# Shaping an antibody Fv against RBM12

A tyrosine stands out on one strand of our target, human RNA-binding protein 12 (RBM12), where both chains of the starting antibody Fv meet it. The site also offers a phenylalanine and several positively charged side chains.

Target sequence: FCVYLKGLPFEAENKHVIDFFKKLDIVEDSIYIAYGPNGKATGEGFVEFRNEADYKAALCRHKQYMGNRFIQVHPITK

Starting Fv: VH: QVQLVQSGAEVKKPGASVKVSCKASGYTFTSYYMNWVRQAPRQGLEWMGMIQPSEGETLYAQKFKDRVTMTRDTSTSTVYMELSSLRSEDTAVYYCARSGSDTDDYYFDYWGQGTLVTVSS VL: DIVMTQTPLSLSVTPGQPASISCRSSESLLYTSDETIFYWYLHKPGQPPQLLIYLGSNRASGVPDRFSGSGSGTDFTLKISRVEAEDVGVYYCMQSIEMPYTFGGGTKVEIK

The two are predicted to dock like this:
């Protein structure tokens, strides 16, 4: 039950992802924030949910704000 | 048909507060953000913030954060914008504007008629 | 804050002639590899602003095809292929990739 995140602020940390998905049962060790080949954050990320209900609720947070940028939440197809 | 109808013009003194209303009709009120945008004389448009009417969650431009309060009444489909500690530079036409029906809609598709607020001593 | 810079400040056009308005952002408006969070509005005298172009190049409903938007991450252009009397007003660009949402300073279009 994984989602793909786009639009993360470059200063985003795991705590910001946890807060964005507050009240949902996330797998905290699964939080991943991507960095590009130049060492700069890409704005992309990944996180898992422990159950399908929280995964579906996470998808409903698509385009809600983290700080001053909206976050895209997509189903993952890996 | 979507319609946004704002309250009438106001004249205020510096230091006072103003509360402008925006009544929505013709759509599901709680499904869209309502934004406030102002235009001072001979100046451009300035975004002040927005409210999501379903739970009343607000996001304010930092410039206005300490002086603006946005609220809504879902029973009347009405949004309110209150600006406190008014100064002469707050003289402007204030617009409510609806944004986004869907995940790709971060633009203002319908606007109210505007409310002139004049701040003069 | 993202600064949006429009040029020219005003434009006087003979009816039926083309017009072009430029907008530059201080930061890239590419949200993903292919999504540009950029808009054009027209503020006609006596009316509220109206949307012309969304997401860089898409015409809003009811907007004539003489209006076209183009551009890349920081440089955007609105073109009017043949200006008509009803096109008079002030044109504004806007970004909403990042709060606060910001507008350009406006370009006044008049008929000469």
């Amino acid at each position: 039950f994984c989602v793909y995140l786009k639009g993360l602020p470059f200063e985003a940390e795991n705590k910001h992802v946890i807060d964005f998905f507050k009240k949902l049962d996330i797998v905290e060790d699964s939080i991943y924030i991507a960095y590009g080949p130049n060492g700069k954050a890409t704005g992309e990320g990944f996180v898992e949910f422990r159950n399908e209900a929280d995964y579906k609720a996470a998808l409903c947070r698509h385009k809600q704000y983290m700080g001053n940028r909206f976050i895209q939440v997509h189903p993952i197809t890996k | 048909q979507v319609q946004l109808v704002q309250s009438g013009a106001e004249v205020k003194k510096p230091g006072a507060s103003v509360k402008v209303s925006c009544k929505a009709s013709g759509y599901t009120f709680t499904s869209y953000y309502m934004n406030w945008v102002r235009q001072a004389p001979r100046q451009g448009l300035e975004w002040m913030g927005m409210i999501q009417p379903s739970e009343g969650e607000t996001l304010y431009a930092q410039k206005f954060k300490d002086r603006v309060t946005m609220t809504r009444d879902t029973s009347t489909s009405t949004v309110y914008m209150e600006l406190s500690s008014l100064r002469s530079e707050d003289t402007a036409v204030y617009y409510c504007a609806r944004s986004g029906s869907d995940t790709d809609d971060y633009y203002f598709d319908y606007w109210g008629q505007g409310t002139l607020v004049t701040v003069s001593s | 804050d993202i600064v949006m810079t429009q040029t020219p400040l005003s434009l006087s056009v003979t009816p039926g002639q083309p017009a072009s308005i430029s907008c530059r952002s201080s930061e890239s408006l590419l949200y993903t590899s292919d999504e540009t969070i950029f808009y054009w509005y027209l503020h006609k005298p006596g009316q509220p602003p109206q949307l012309l172009i969304y997401l860089g190049s898409n015409r809003a409903s009811g907007v004539p095809d003489r209006f076209s938007g183009s551009g890349s991450g920081t440089d955007f252009t609105l073109k009017i292929s043949r200006v008509e009397a009803e096109d008079v007003g002030v044109y504004y660009c806007m970004q909403s990739i990042e709060m606060p949402y910001t507008f350009g300073g406006g370009t006044k279009v008049e008929i000469k």

All structures and binding effects here are model predictions, so experiments might show something different. Antibody residues carry the prefix H: or L: for the heavy or light chain, and target residues carry none. Numbering is sequential along each chain and follows no antibody scheme. Each variant is built on and compared with the reference, the best design so far.

## L:Tyr31Ser and L:Ile97Asp

The variant with L:Tyr31Ser and L:Ile97Asp is predicted to bind less well than the reference, here the starting Fv. L:Tyr31, in CDR-L1, lies against Lys6, Gly7, Phe70 and Gln72 and hydrogen-bonds to the backbone of Lys6 and Phe70. L:Ile97, in CDR-L3, only grazes Asn68, Arg69 and Phe70.

The variant cannot be placed reliably on the target, so its contacts are unknown. Losing the aromatic ring is a plausible cause, but the new aspartate may contribute too.

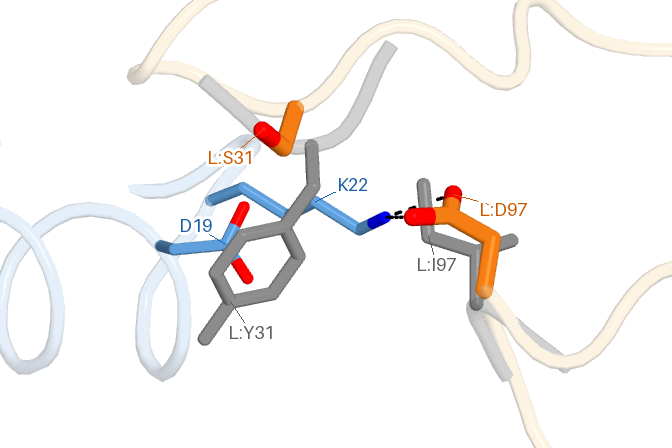
L:Tyr31Ser and L:Ile97Asp, with the old binder overlaid on the new pose, old side chains in gray, new ones in orange, and target Asp19 and Lys22 in blue. Dashes in these pictures mark polar contacts in a single prediction; the text goes by what most predictions agree on, which may be fewer bonds.

## H:Leu59Trp

According to the model, H:Leu59Trp likely has little effect on binding. The CDR-H2 leucine rests against Tyr65, whereas the larger tryptophan only brushes it. Elsewhere, H:Tyr33 meets Tyr65, and H:Asp104 and H:Asp105 engage Lys63, but the salt bridge from L:Glu98 to Arg69 disappears. These shifts may offset one another, and the leucine stays.

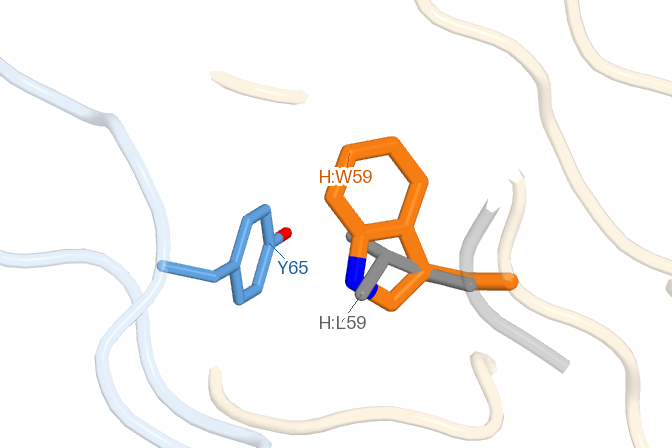
H:Leu59Trp beside target Tyr65.

## L:Ser96Leu and L:Met99Phe

The computed effect of L:Ser96Leu with L:Met99Phe is unfavorable for binding. Both positions lie in CDR-L3. L:Ser96 makes only faint contact with Phe70, while L:Met99 fits against Tyr65 and Asn68 and shares a main-chain hydrogen bond with Asn68.

No dependable pose emerges for the variant. Two bulkier side chains may crowd the loop, but we cannot separate their effects. Neither is kept.

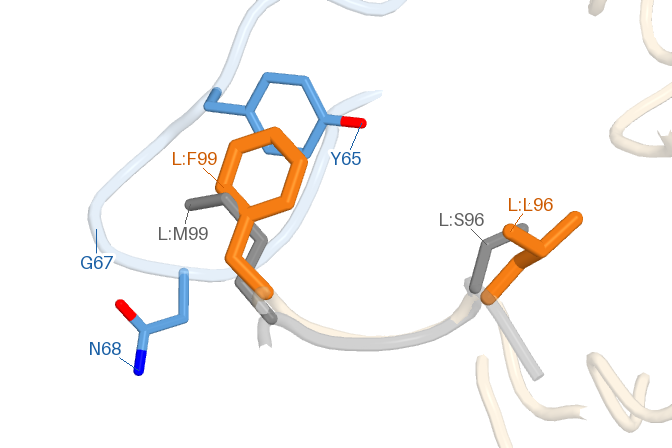
L:Ser96Leu and L:Met99Phe with target Tyr65, Gly67 and Asn68.

## L:Ser33Asp and L:Met99Leu

Judged against the reference, L:Ser33Asp with L:Met99Leu confers improved predicted binding. L:Ser33, in CDR-L1, has no consistent partner on the target, whereas the aspartate forms a salt bridge with Lys6. L:Leu99 preserves the methionine's contacts with Tyr65 and Asn68, including the main-chain hydrogen bond.

The new charge pair is an attractive explanation, but the less flexible leucine could also help, so the credit belongs to the pair. Both enter the reference.

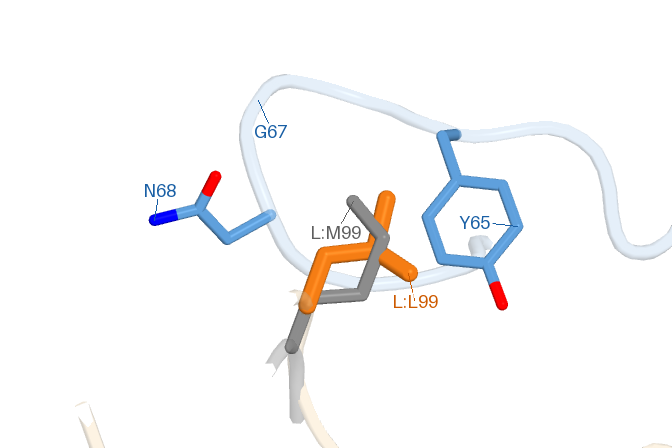
L:Met99Leu with target Tyr65, Gly67 and Asn68.

## H:Asp104Asn

In the modelled complex, H:Asp104Asn is a roughly affinity-neutral substitution. In the reference, this CDR-H3 aspartate holds Lys63 through a salt bridge and a backbone hydrogen bond. Asparagine instead leans on Lys63 and hydrogen-bonds to the backbone of His62.

Lys63 loses its contact with H:Tyr106 but gains a salt bridge with L:Glu35, which may compensate for the missing charge. The reference is unchanged.

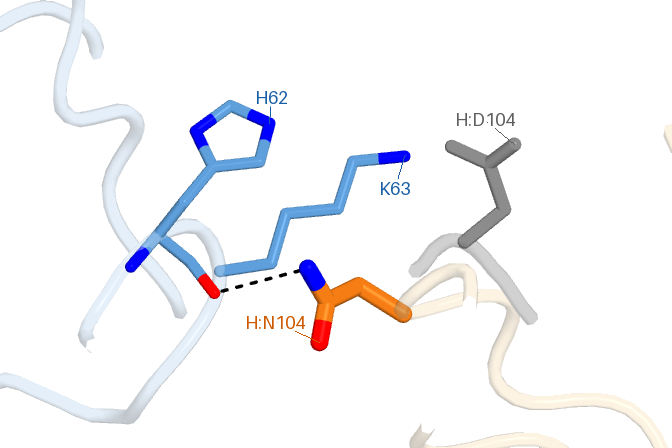
H:Asp104Asn with target His62 and Lys63, the old binder overlaid on the new pose.

## L:Tyr101Arg

The L:Tyr101Arg variant's predicted binding parallels that of the reference. At this CDR-L3 position, tyrosine and arginine each hydrogen-bond to Tyr65, suggesting that the polar contact may matter more than the ring. H:Tyr33 also gains contact with Tyr65, while L:Glu98 loses contact with Asn68. The reference keeps its tyrosine.

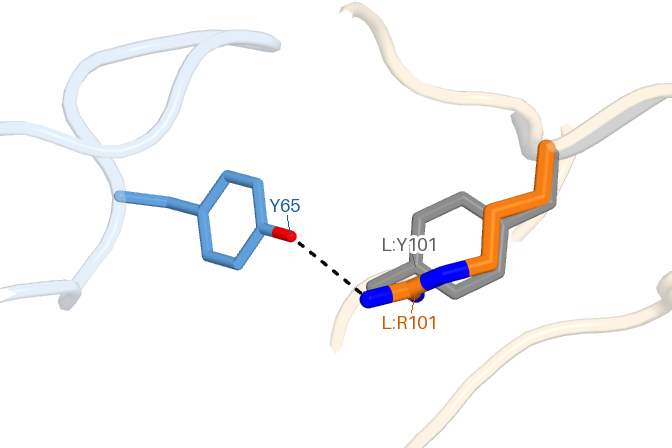
L:Tyr101Arg beside target Tyr65.

## L:Asp33Ser and L:Leu99Asn

From what the model says, L:Asp33Ser with L:Leu99Asn likely diminishes binding greatly. The first substitution removes the charge that pairs with Lys6. The second replaces the hydrophobic side chain lying against Tyr65 and Asn68 with a polar amide, which is costly to bury without hydrogen-bond partners.

Either could hurt, and the pose is too uncertain to reveal new contacts. L:Asp33 and L:Leu99 remain in the reference.

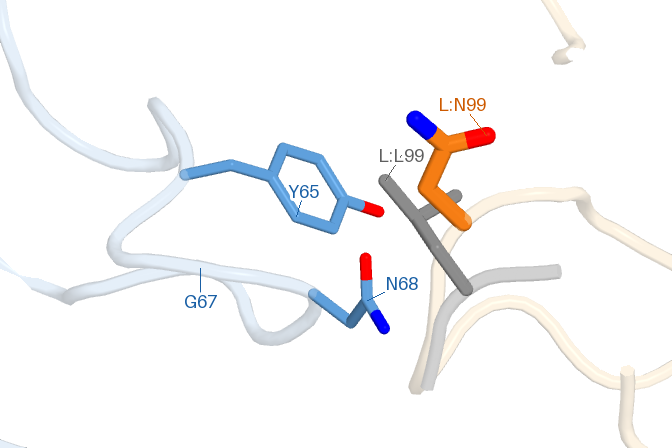
L:Leu99Asn with target Tyr65, Gly67 and Asn68.

## H:Asp104Ala

For H:Asp104Ala, the expected effect on binding is about neutral. Alanine gives up the salt bridge and backbone hydrogen bond to Lys63 and hardly reaches that residue. Meanwhile, L:Glu27 pairs with Arg69, and L:Asp33 settles against Lys6. As with asparagine, the charge at this position appears dispensable. The substitution is not carried forward.

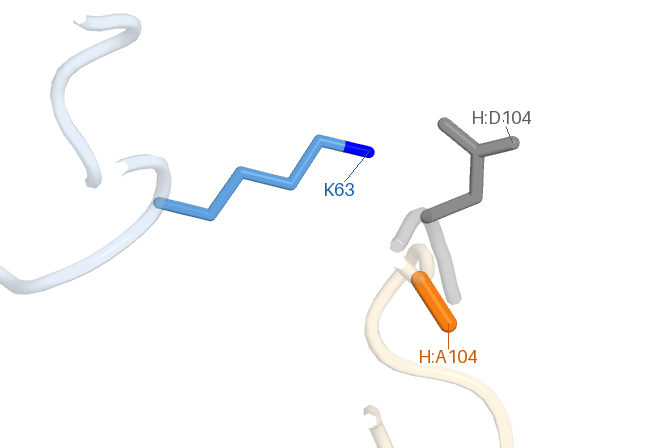
H:Asp104Ala beside target Lys63.

## H:Asp104Gly

Compared with the reference, H:Asp104Gly confers stronger computed binding. Glycine, like alanine, trades the aspartate's bonds to Lys63 for a glancing contact. H:Tyr106 also leaves Lys63, while L:Thr32 gains a hydrogen bond to Gln72.

The local contacts do not explain the gain, nor does charge removal alone, since asparagine and alanine are neutral in effect. Glycine may let CDR-H3 adopt a backbone shape that the other three residues disfavor. This variant becomes the reference.

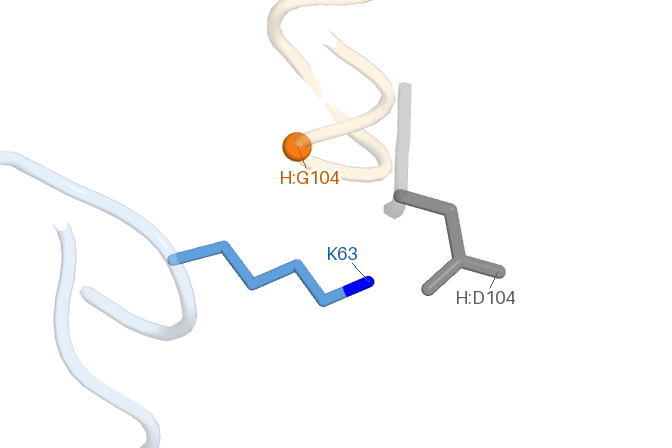
H:Asp104Gly with target Lys63, the old binder overlaid on the new pose.

## L:Ile37Met

For the Fv bound to RBM12, L:Ile37Met is predicted to leave affinity about the same. At this CDR-L1 position, isoleucine and methionine both lie against Phe70, so one hydrophobic side chain seems to stand in for the other. The hydrogen bond from L:Thr32 to Gln72 is lost without evident cost. The reference does not change.

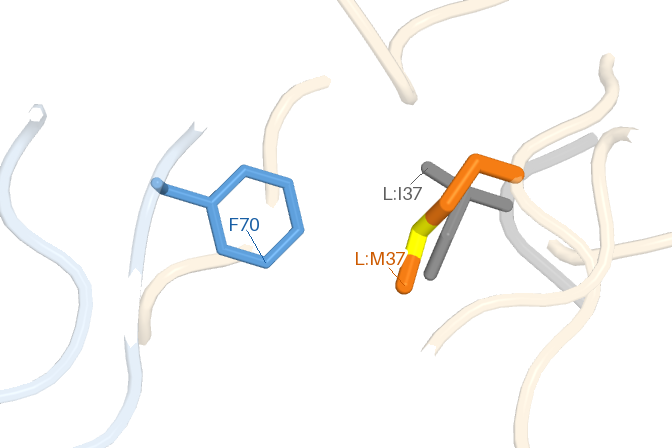
L:Ile37Met beside target Phe70.

## L:Ser96Val

The L:Ser96Val variant's modelled binding falls far below the reference. The serine only skims Tyr65 and Phe70, yet with valine the model finds no trustworthy placement.

Such light contacts do not account for so large a loss. A branched, nonpolar side chain may disturb CDR-L3 where a small polar one fits, a reading consistent with the earlier variant containing L:Ser96Leu. The serine stays, and we see that a residue can matter while touching very little of the target.

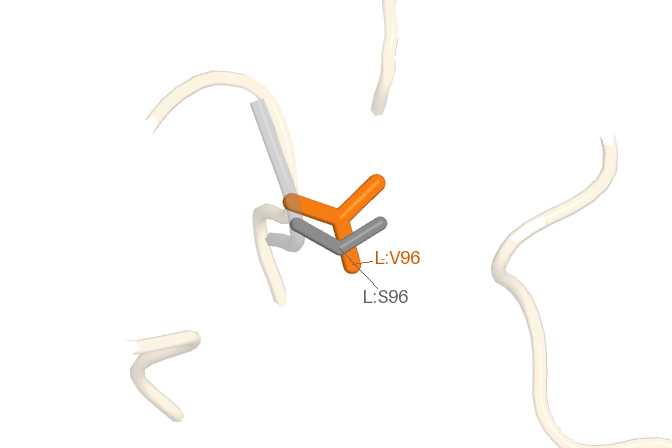
L:Ser96Val, with no target residue near enough to be drawn.

## L:Glu98Gln

The model indicates that L:Glu98Gln likely diminishes binding. The CDR-L3 glutamate lies against Asn68 and Arg69 and forms a salt bridge with the arginine. Glutamine keeps the Asn68 contact but offers Arg69 only a hydrogen bond. Elsewhere, H:Thr103 gains a backbone hydrogen bond to Lys63, and L:Ile37 loses Phe70.

Because the two side chains are nearly the same size, the lost charge is the likeliest cause. The glutamate is retained.

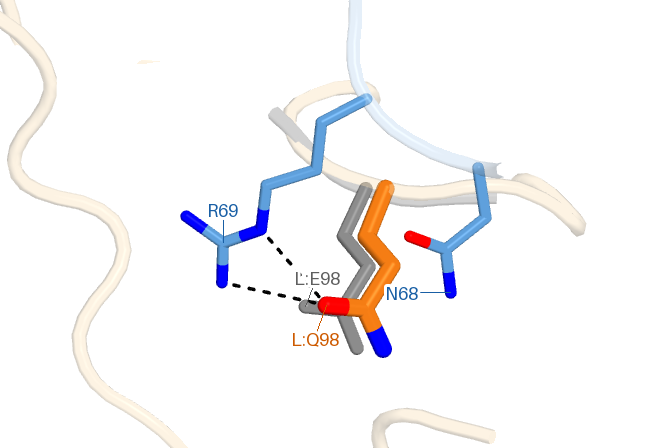
L:Glu98Gln with target Asn68 and Arg69.

## L:Ile37Trp

The predicted effect of L:Ile37Trp is roughly neutral for binding. Tryptophan keeps the isoleucine's contact with Phe70 and extends to Lys63. However, L:Thr32 loses its hydrogen bond to Gln72, and L:Glu98 no longer rests on Asn68. The added surface may only balance those losses, and the reference stands.

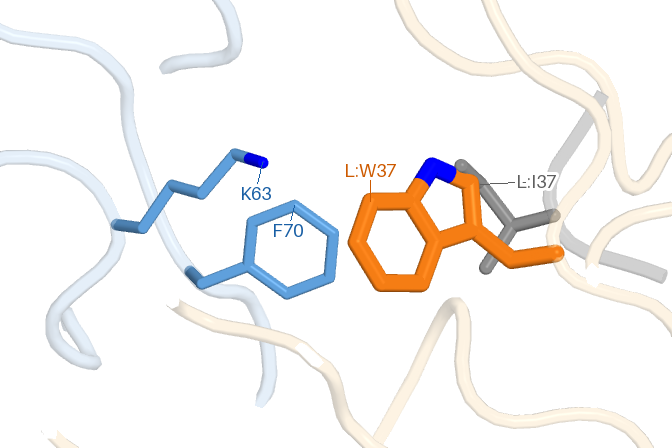
L:Ile37Trp with target Lys63 and Phe70.

## L:Ile37Tyr

Judged against the reference, L:Ile37Tyr confers improved modelled binding. Where isoleucine meets only Phe70, tyrosine lies against both Phe70 and Lys63 and hydrogen-bonds to the lysine. Backbone hydrogen bonds also appear from H:Gly104 to Lys63 and from L:Thr32 to Lys6.

Methionine and tryptophan supply packing here without a gain, so we infer that the well-placed hydroxyl distinguishes tyrosine. The substitution is kept.

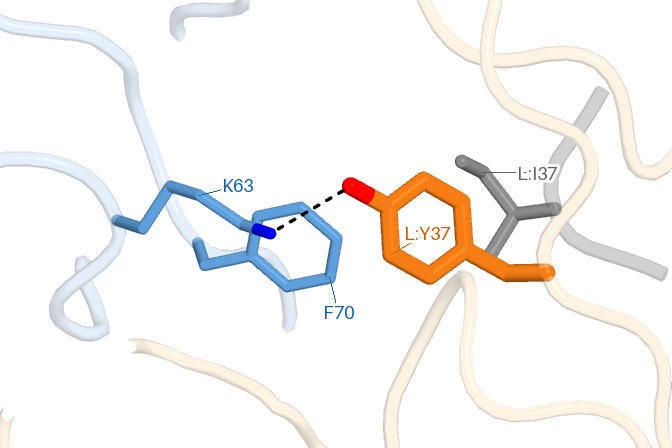
L:Ile37Tyr with target Lys63 and Phe70.

## The resulting design

The best design overall combines L:Ser33Asp, L:Ile37Tyr, L:Met99Leu and H:Asp104Gly. It is predicted to bind far better than the starting Fv, although confidence in its interface is only moderate.

Final Fv: VH: QVQLVQSGAEVKKPGASVKVSCKASGYTFTSYYMNWVRQAPRQGLEWMGMIQPSEGETLYAQKFKDRVTMTRDTSTSTVYMELSSLRSEDTAVYYCARSGSDTGDYYFDYWGQGTLVTVSS VL: DIVMTQTPLSLSVTPGQPASISCRSSESLLYTDDETYFYWYLHKPGQPPQLLIYLGSNRASGVPDRFSGSGSGTDFTLKISRVEAEDVGVYYCMQSIELPYTFGGGTKVEIK

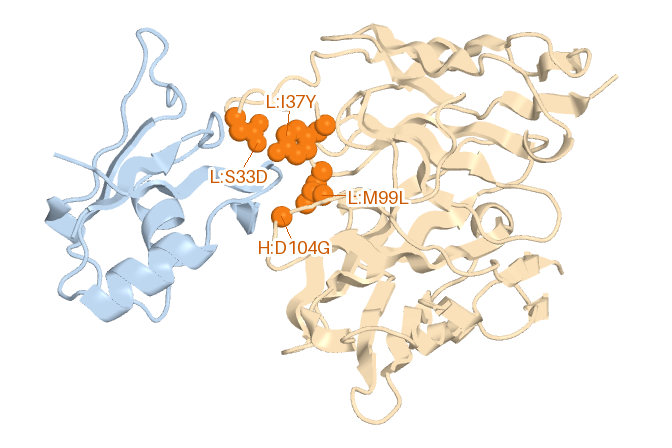
The whole final complex, with the target in pale blue, the Fv in pale orange and the side chains that differ from the start as orange spheres.

## What RBM12 wants from a binder

The predictions favor hydrophobic and aromatic cover for Tyr65 and Phe70. H:Met50, H:Leu59 and L:Leu99 surround Tyr65, while position L:101 supplies a hydrogen bond through tyrosine or arginine. L:Tyr31 and L:Tyr37 cover Phe70, and H:Tyr106 spans both rings. At L:37, the preferred side chain also hydrogen-bonds to Lys63.

Around this core, they favor an acidic residue at L:98 facing Arg69, and glycine at H:104 beside Lys63. Aspartate at L:33 is favored together with leucine at L:99, though its salt bridge to Lys6 is not among the final modelled contacts.

They argue most clearly against replacing the small L:Ser96 with valine, and also against neutralizing L:Glu98. Removing the L:Tyr31 ring or placing phenylalanine or asparagine at L:99 looks risky, but that evidence comes only from paired substitutions. Bulk alone, as with tryptophan at H:59 or L:37, brings no predicted benefit.